# A Nanobody at the Acidic Face of a Propeptide Domain

An aspartate sits at the middle of this binding site, on a strand that carries three aspartates within four residues. A binder that lands here must answer a dense patch of negative charge while also covering the greasy side chains between the acids. The target is a peptidase propeptide domain-containing protein from Methylophaga, and the sequence shown may be only one domain of it. The binder is a nanobody. Every effect on binding described here comes from a structure prediction model, not from a laboratory test. Numbering is sequential along each chain.

Target: MKTVNKITLAGLISLGLFSVAHADDDHREMQQKIDQFDLISTEEAVKIAQDNKAGVVDDIDLEGNGQGYQYEIEIADSQGAEWDIYIDAKSGEIIKVKQDY

Starting nanobody: QVQLVESGGGSVQAGGSLRLSCVASGDTFRIYNAGWFRQAPGKEREGVAALILELDSAYYADSVKGRFTVSLDNAKNTVYLQMNSLKPEDTALYYCAAKVRLLDGGSGGPKPKYWGQGTQVTVSA

The predicted pose of the binder on its target:
């Protein structure tokens, strides 16, 4: 029994009755793209982002950009700002950093 | 619209524990990221902990790692922060924040972020 803690009851829809809700489908979809296109892992992308901006990661997306994939990682810093860090998902190079608000 | 309401704050001596709750309510929505932030007097607000459901992962500020745990009860739309081994440096106003997907807005719509009003935590030496 794993824990996403529980689960799997309200809002459950995918993978039959035992899967957790929509969040598990998004997680699996992201991981499938990483495997299929030989992208850097989310752990590596998070490390790259946190090395650039210290703070708490509060979002991650993997998006297509016409030529491949990029990670968009949001970090809440200690100054009240939230930063978007865009990382080429194949090479791990930072494409841009912008303040979200 | 979604509202976030924090509770569970209070005063405690160093070494103590508190559990904060943040209840989300409103129109049809699903929480996909949630977190806790804090602001001490005279300082800027900082991130404390965040839960990223897409990764089934939690992230913590270095200053609280190992002492605080963030969690979500999806059935109750409630985000928790368990705070153990509290220190005077943890004294702050604690805010809940959540990103939601509005389920009646169609795919690809905005993913708004909502904030609570804050709950005070005071840790005495």

The central aspartate is the target's Asp59, flanked by Asp58 and Asp61. In the starting pose, the binder's Lys99, Lys111 and Lys113 form salt bridges with this acidic group and with Glu74 and Glu82. Asn33 hydrogen-bonds to Asp59, while Ile52, Leu55 and Tyr59 in CDR2 cover Val46, Val57, Ile60 and their neighbours. Each design below is compared with the parent, the best design so far.

## p.Tyr32Asp

This CDR1 mutation is predicted to be severely damaging, so the parent stays. Tyr32 only grazes the target's Asp59 in the parent; with aspartate there, the model no longer places the binder with confidence. A likely reason is that the mutation trades an aromatic ring for a negative charge beside an already acidic strand.

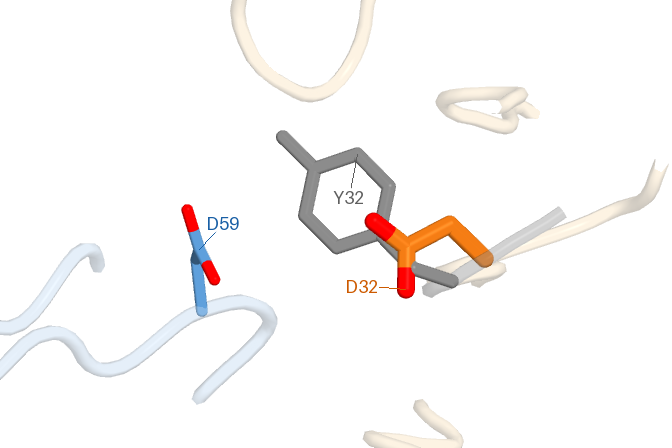
The p.Tyr32Asp mutation near the target's Asp59 (blue), with the old side chain in gray and the new one in orange, laid onto the earlier pose. In every panel, a dashed line is a polar contact in that particular model; only those that persist from model to model count as bonds in the text.

## p.Tyr59Phe

This CDR2 mutation is predicted to be advantageous, and the design becomes the parent. Tyr59 packs against the target's Val46 and Val57, and Phe59 keeps both contacts as the pose shifts. The ring probably matters more than the hydroxyl against these two valines, though the unchanged contacts do not show where the gain comes from.

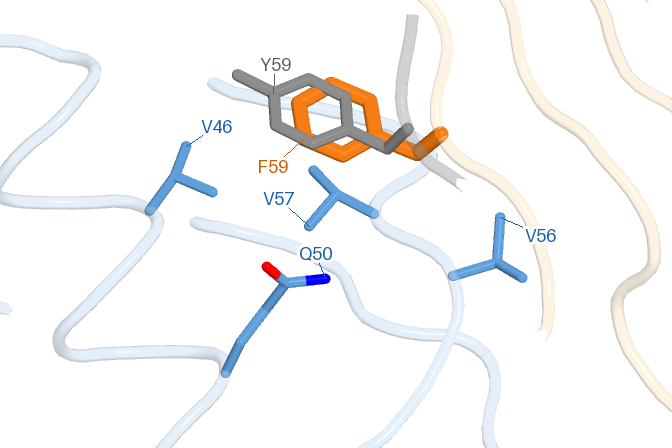
The p.Tyr59Phe mutation, with the target's Val46, Gln50, Val56 and Val57.

## p.Glu54Val

Predicted affinity falls sharply with this CDR2 mutation, and the parent is kept. Glu54 lies near the like-charged Asp26, Asp59 and Asp61 of the target, packs against Asp26 and Met30, and hydrogen-bonds through its backbone to His27. Valine removes the charge clash, yet no reliable pose results. The contacts do not explain this.

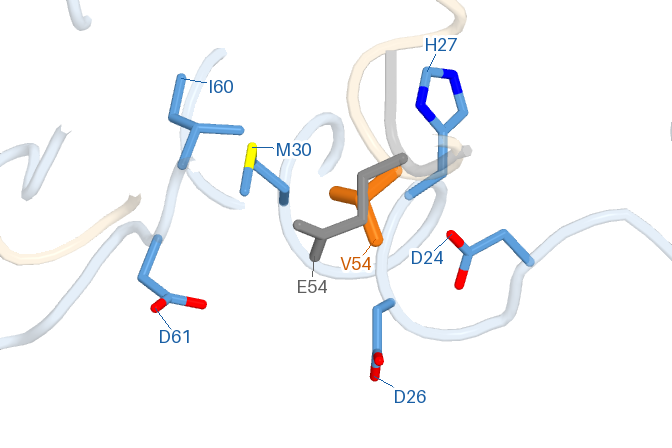
The p.Glu54Val mutation laid onto the earlier pose, with the target's Asp24, Asp26, His27, Met30, Ile60 and Asp61.

## p.Leu55Lys

The mutation is expected to hurt badly, and the parent is unchanged. In CDR2, Leu55 packs against the target's Thr42 and Ile60. With lysine, the predicted placement becomes unreliable. The probable cause is a charged side chain replacing a greasy one beside Ile60.

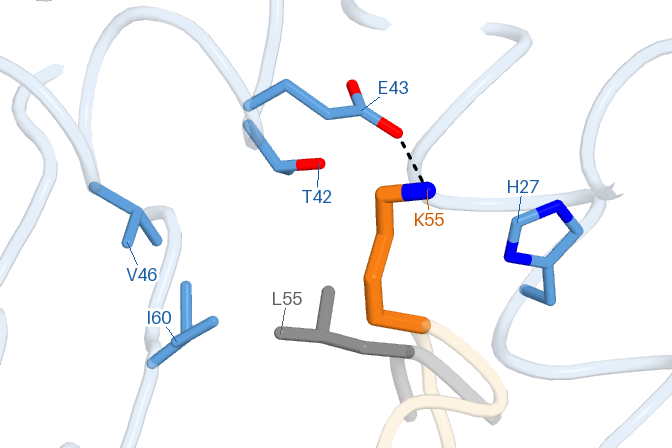
The p.Leu55Lys mutation, with the target's His27, Thr42, Glu43, Val46 and Ile60.

## p.Ala50Gly

This mutation is predicted to weaken binding, though not as drastically as a lost pose would suggest, and the parent remains. Ala50, in CDR2, packs against the target's Asp58. Gly50 makes only faint contact with Val56 and Val57, and the pose shifts. Glu54 gains packing on His27, but this does not make up the difference. Losing even one methyl group may leave the site underfilled.

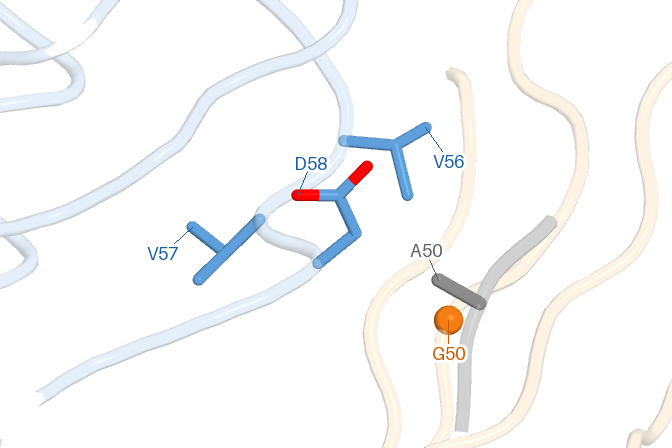
The p.Ala50Gly mutation, with the target's Val56, Val57 and Asp58.

## p.Ile52Lys/p.Asp56Gln/p.Phe59Pro/p.Arg101Gly

Together these mutations are predicted to be highly damaging, so the parent stands. In CDR2, Ile52 packs on the target's Val57, Asp58 and Asp59, Phe59 packs on Val46 and Val57, and Asp56 brushes His27. Arg101, in CDR3, has no steady contact. The combined design has no dependable pose. Removing two hydrophobic side chains may contribute, but no single mutation can be blamed.

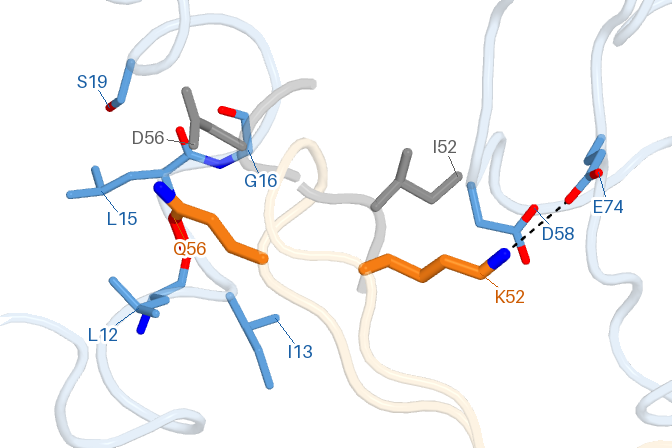
The p.Ile52Lys and p.Asp56Gln mutations, with the target's Leu12, Ile13, Leu15, Gly16, Ser19, Asp58 and Glu74.

## p.Ser57Arg

Predicted affinity increases, and this design becomes the parent. Ser57, in CDR2, has no steady partner; Arg57 lightly touches the target's Glu43 and Val46. Elsewhere, the framework residue Phe37 loses its packing on Ala76. Arginine's charge is compatible with Glu43, but such slight contact accounts poorly for the gain.

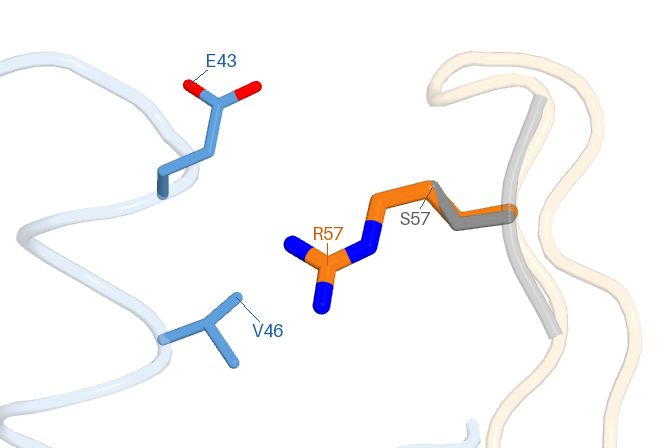
The p.Ser57Arg mutation, with the target's Glu43 and Val46.

## p.Tyr32Ser/p.Glu54Gly/p.Arg57Ser/p.Phe59Tyr

This combination is predicted to weaken binding greatly, and the parent is retained. Tyr32 grazes the target's Asp59, Glu54 packs on Asp26, Arg57 touches Glu43 and Val46, and Phe59 packs on Val46 and Val57. None of these contacts can be relied on afterwards. The loss of the aromatic ring at position 32 is one possible cause, but the four changes cannot be separated.

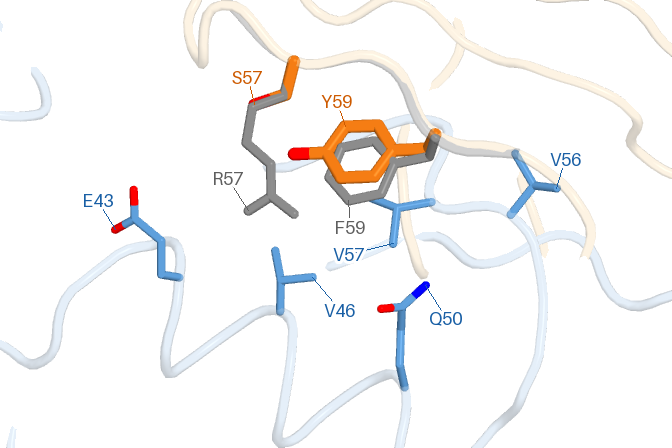
The p.Phe59Tyr and p.Arg57Ser mutations laid onto the earlier pose, with the target's Glu43, Val46, Gln50, Val56 and Val57.

## p.Lys99Arg

This CDR3 mutation is predicted to be tolerated with essentially no change, so the parent stays. Lys99 packs on the target's Asp59 and forms a salt bridge with it. Arg99 does the same and adds a salt bridge with Glu74. Arg30 regains its contacts with His22, and Phe37 its packing on Ala76. Either positive side chain appears to suit this acidic pair.

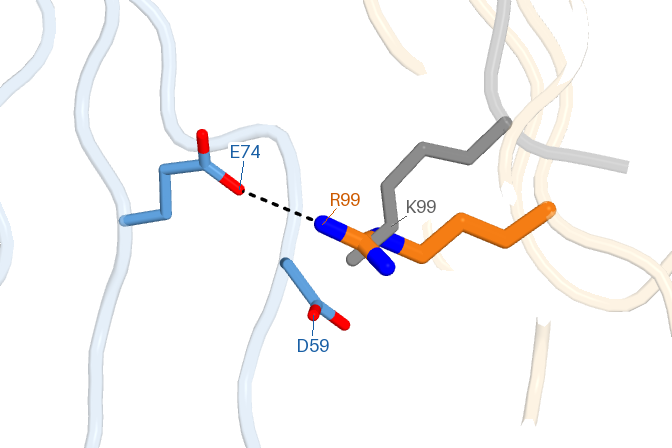
The p.Lys99Arg mutation, with the target's Asp59 and Glu74.

## p.Glu54Val/p.Phe59Tyr/p.Lys99Arg/p.Leu103Pro

The combination is predicted to be advantageous and becomes the parent. Val54 packs on the target's Asp26 and Met30 and keeps the backbone hydrogen bond to His27. Tyr59 still covers Val46 and Val57, and Arg99 reaches both Asp59 and Glu74. Position 103 has no steady contact before or after. Asn33 gains a hydrogen bond to the backbone of Asp58, whereas Arg101 loses a salt bridge with Asp26. Easing the charge repulsion around position 54 may help, but valine alone fails in an earlier parent, so the benefit belongs to the set.

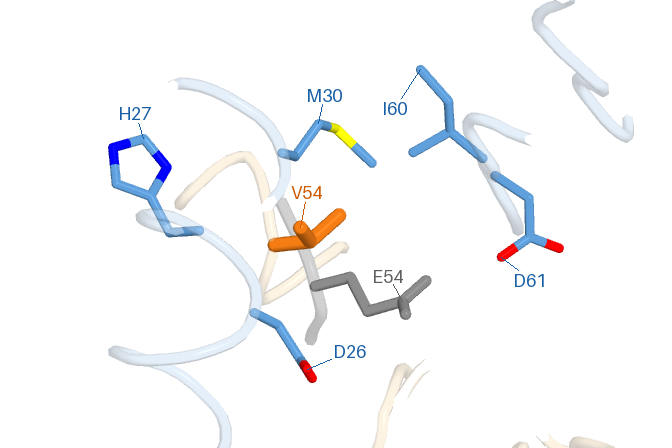
The p.Glu54Val mutation, with the target's Asp26, His27, Met30, Ile60 and Asp61.

## p.Gly108Asn

Predicted affinity barely moves, and the parent is kept. Neither Gly108 nor Asn108, in CDR3, makes steady contact with the target. That absence probably explains why the added polar side chain has so little effect.

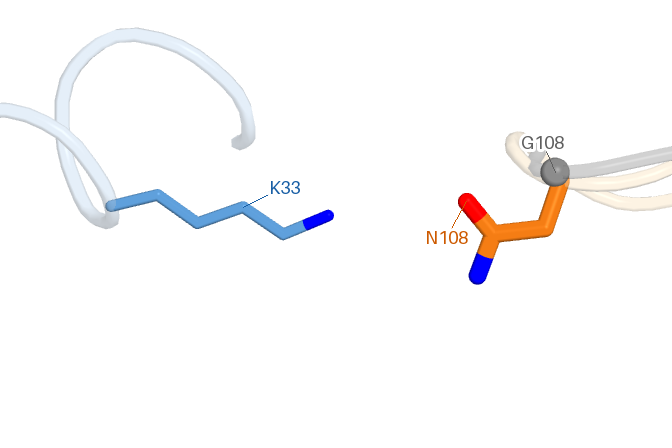
The p.Gly108Asn mutation, with the target's Lys33.

## p.Ile31Leu/p.Tyr32Arg/p.Val54Ile/p.Tyr59Leu

These mutations are expected to hurt severely, and the parent remains. Tyr32 now packs on the target's Asp26 and hydrogen-bonds to the backbone of Ile60; Val54 packs on Asp26 and Met30, and Tyr59 on Val46 and Val57. Ile31 has no steady contact. The new design finds no trustworthy pose. Two aromatic rings disappear at once, a plausible but unisolated cause.

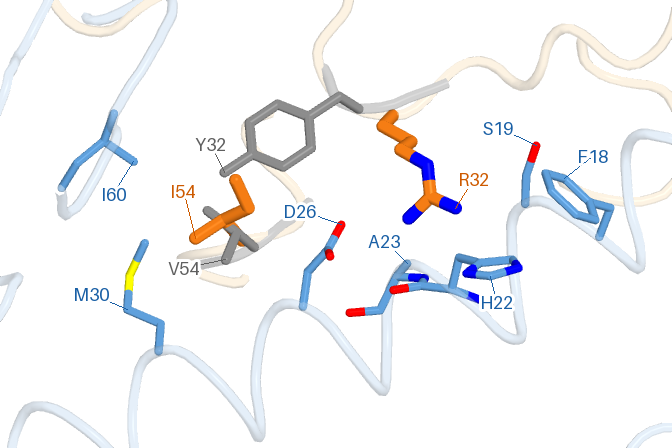
The p.Val54Ile and p.Tyr32Arg mutations laid onto the earlier pose, with the target's Phe18, Ser19, His22, Ala23, Asp26, Met30 and Ile60.

## p.Arg99Tyr

This single mutation is predicted to be strongly damaging; the parent is unchanged. Arg99 packs on the target's Asp59 and forms salt bridges with Asp59 and Glu74. Tyrosine cannot supply that positive charge, which likely explains why the modelled placement is no longer secure.

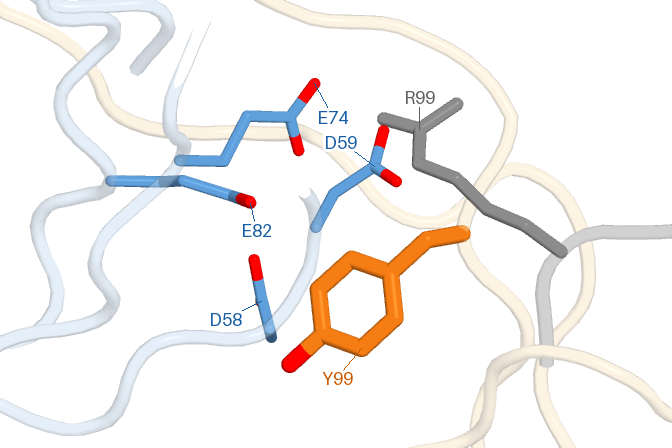
The p.Arg99Tyr mutation laid onto the earlier pose, with the target's Asp58, Asp59, Glu74 and Glu82.

## p.Arg57Ser

The mutation is predicted to be tolerated, with no real difference, so the parent stays. Arg57 only skims the target's Glu43, and Ser57 has no steady contact. With so little to lose, a neutral result is reasonable. The earlier gain from arginine at this position therefore seems to depend on the rest of the design.

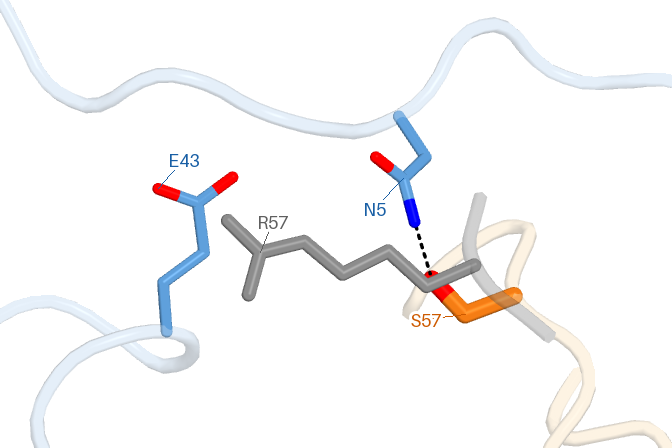
The p.Arg57Ser mutation, with the target's Asn5 and Glu43.

## p.Arg101Ser

Predicted affinity drops steeply, and the parent is retained. Arg101, in CDR3, lightly touches the target's Asp26 and Asp61; with serine, the pose is no longer credible. Losing a positive charge near two acids is a likely factor, although the light contacts alone would not suggest so large an effect.

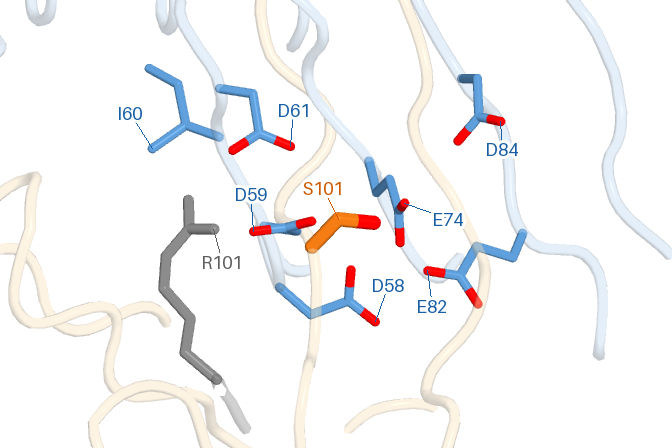
The p.Arg101Ser mutation laid onto the earlier pose, with the target's Asp58, Asp59, Ile60, Asp61, Glu74, Glu82 and Asp84.

## p.Thr28Ser/p.Tyr32Lys/p.Ala34Gly/p.Ser107Pro

This set is predicted to be very damaging, and the parent stands. Tyr32 packs on the target's Asp26 and bonds to the backbone of Ile60, while Ser107 hydrogen-bonds to Glu29. Thr28 and Ala34 have no steady contacts. Afterwards, no pose is convincing. Replacing the aromatic Tyr32 may matter, but the set does not isolate it.

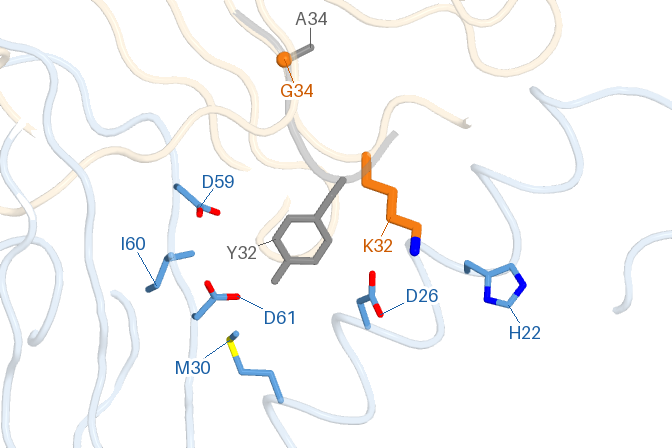
The p.Tyr32Lys and p.Ala34Gly mutations laid onto the earlier pose, with the target's His22, Asp26, Met30, Asp59, Ile60 and Asp61.

## p.Ala50Leu

The mutation is predicted to weaken binding substantially, so the parent remains. Ala50 packs on the target's Asp58; Leu50 merely brushes Leu9, Leu12, Val56 and Asp58. The pose shifts, costing Asn33 its bond to Asp59, Arg30 its packing on His22 and Phe37 its packing on Ala76. New contacts from Tyr32, Tyr60 and Lys65 do not compensate. Leucine is probably too bulky here.

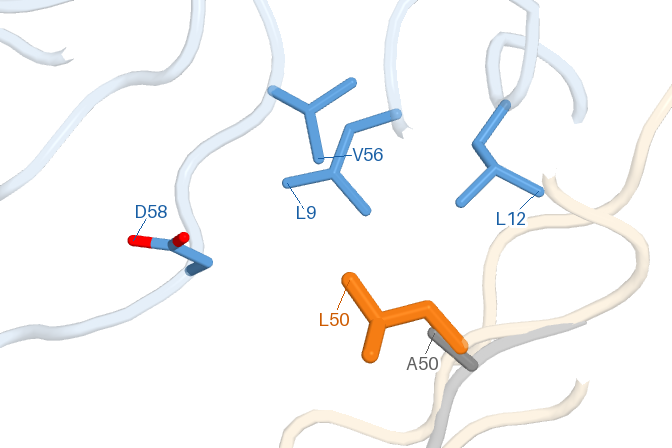
The p.Ala50Leu mutation, with the old binder laid onto the new pose and the target's Leu9, Leu12, Val56 and Asp58.

## p.Lys111Asn

Predicted affinity stays about level, and the parent is kept. Lys111, in CDR3, forms salt bridges with the target's Asp59 and Asp61, whereas Asn111 only grazes Asp61. The pose shifts, and Tyr32 gains a hydrogen bond to Asp61. That new polar contact may offset the lost charge pairing.

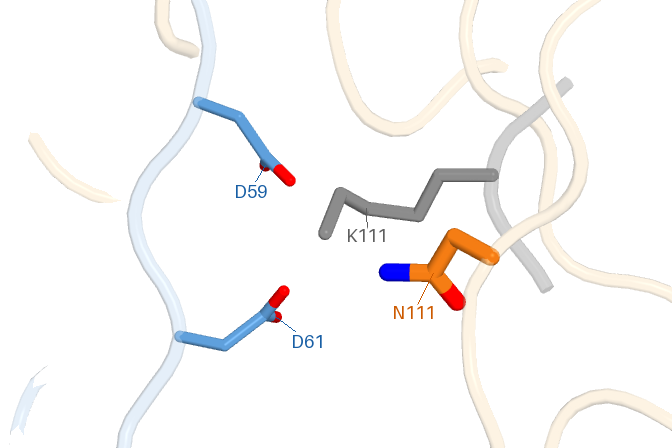
The p.Lys111Asn mutation, with the target's Asp59 and Asp61.

## The final design

The overall best is the p.Glu54Val/p.Phe59Tyr/p.Lys99Arg/p.Leu103Pro design, which also carries Arg57. It is predicted to bind far better than the starting nanobody, with a confident interface. Relative to the start, it differs at positions 54, 57, 99 and 103; position 59 is tyrosine again.

Final nanobody: QVQLVESGGGSVQAGGSLRLSCVASGDTFRIYNAGWFRQAPGKEREGVAALILVLDRAYYADSVKGRFTVSLDNAKNTVYLQMNSLKPEDTALYYCAARVRLPDGGSGGPKPKYWGQGTQVTVSA

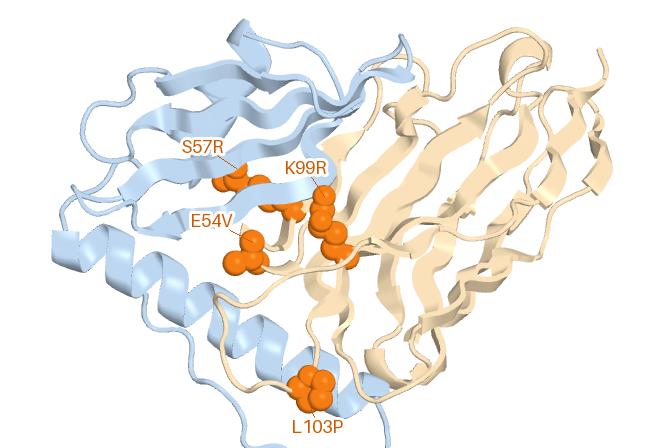
The whole final complex, with the target in pale blue, the binder in pale orange, and the side chains that differ from the start as orange spheres.

## What this target wants from a binder

The predictions favor positive charge in CDR3 against the acidic strand. Position 99 accepts lysine or arginine but not tyrosine, and Arg101 should stay. Lys111 is more forgiving, since asparagine is tolerated. Lys113 pairs with the target's Asp58 and Glu82 but is untested.

In CDR2, the predictions favor a greasy Leu55 against Thr42 and Ile60, and an aromatic residue at position 59 against Val46 and Val57. Tyrosine and phenylalanine both appear in successful designs. Position 50 wants alanine: glycine is too small and leucine apparently too large. Ile52 looks worth keeping, though it is only tested within a group.

Tyr32 is best left alone. Aspartate fails there by itself, and serine, arginine and lysine fail in combinations. Asn33, untested, bonds to Asp58 and Asp59.

Position 54 depends on context, as valine fails alone but succeeds in a set. Arginine at position 57 helps in one parent and is dispensable in another, while position 108 is permissive. Above all, avoid adding negative charge beside the aspartates or burying a charge against the greasy patch.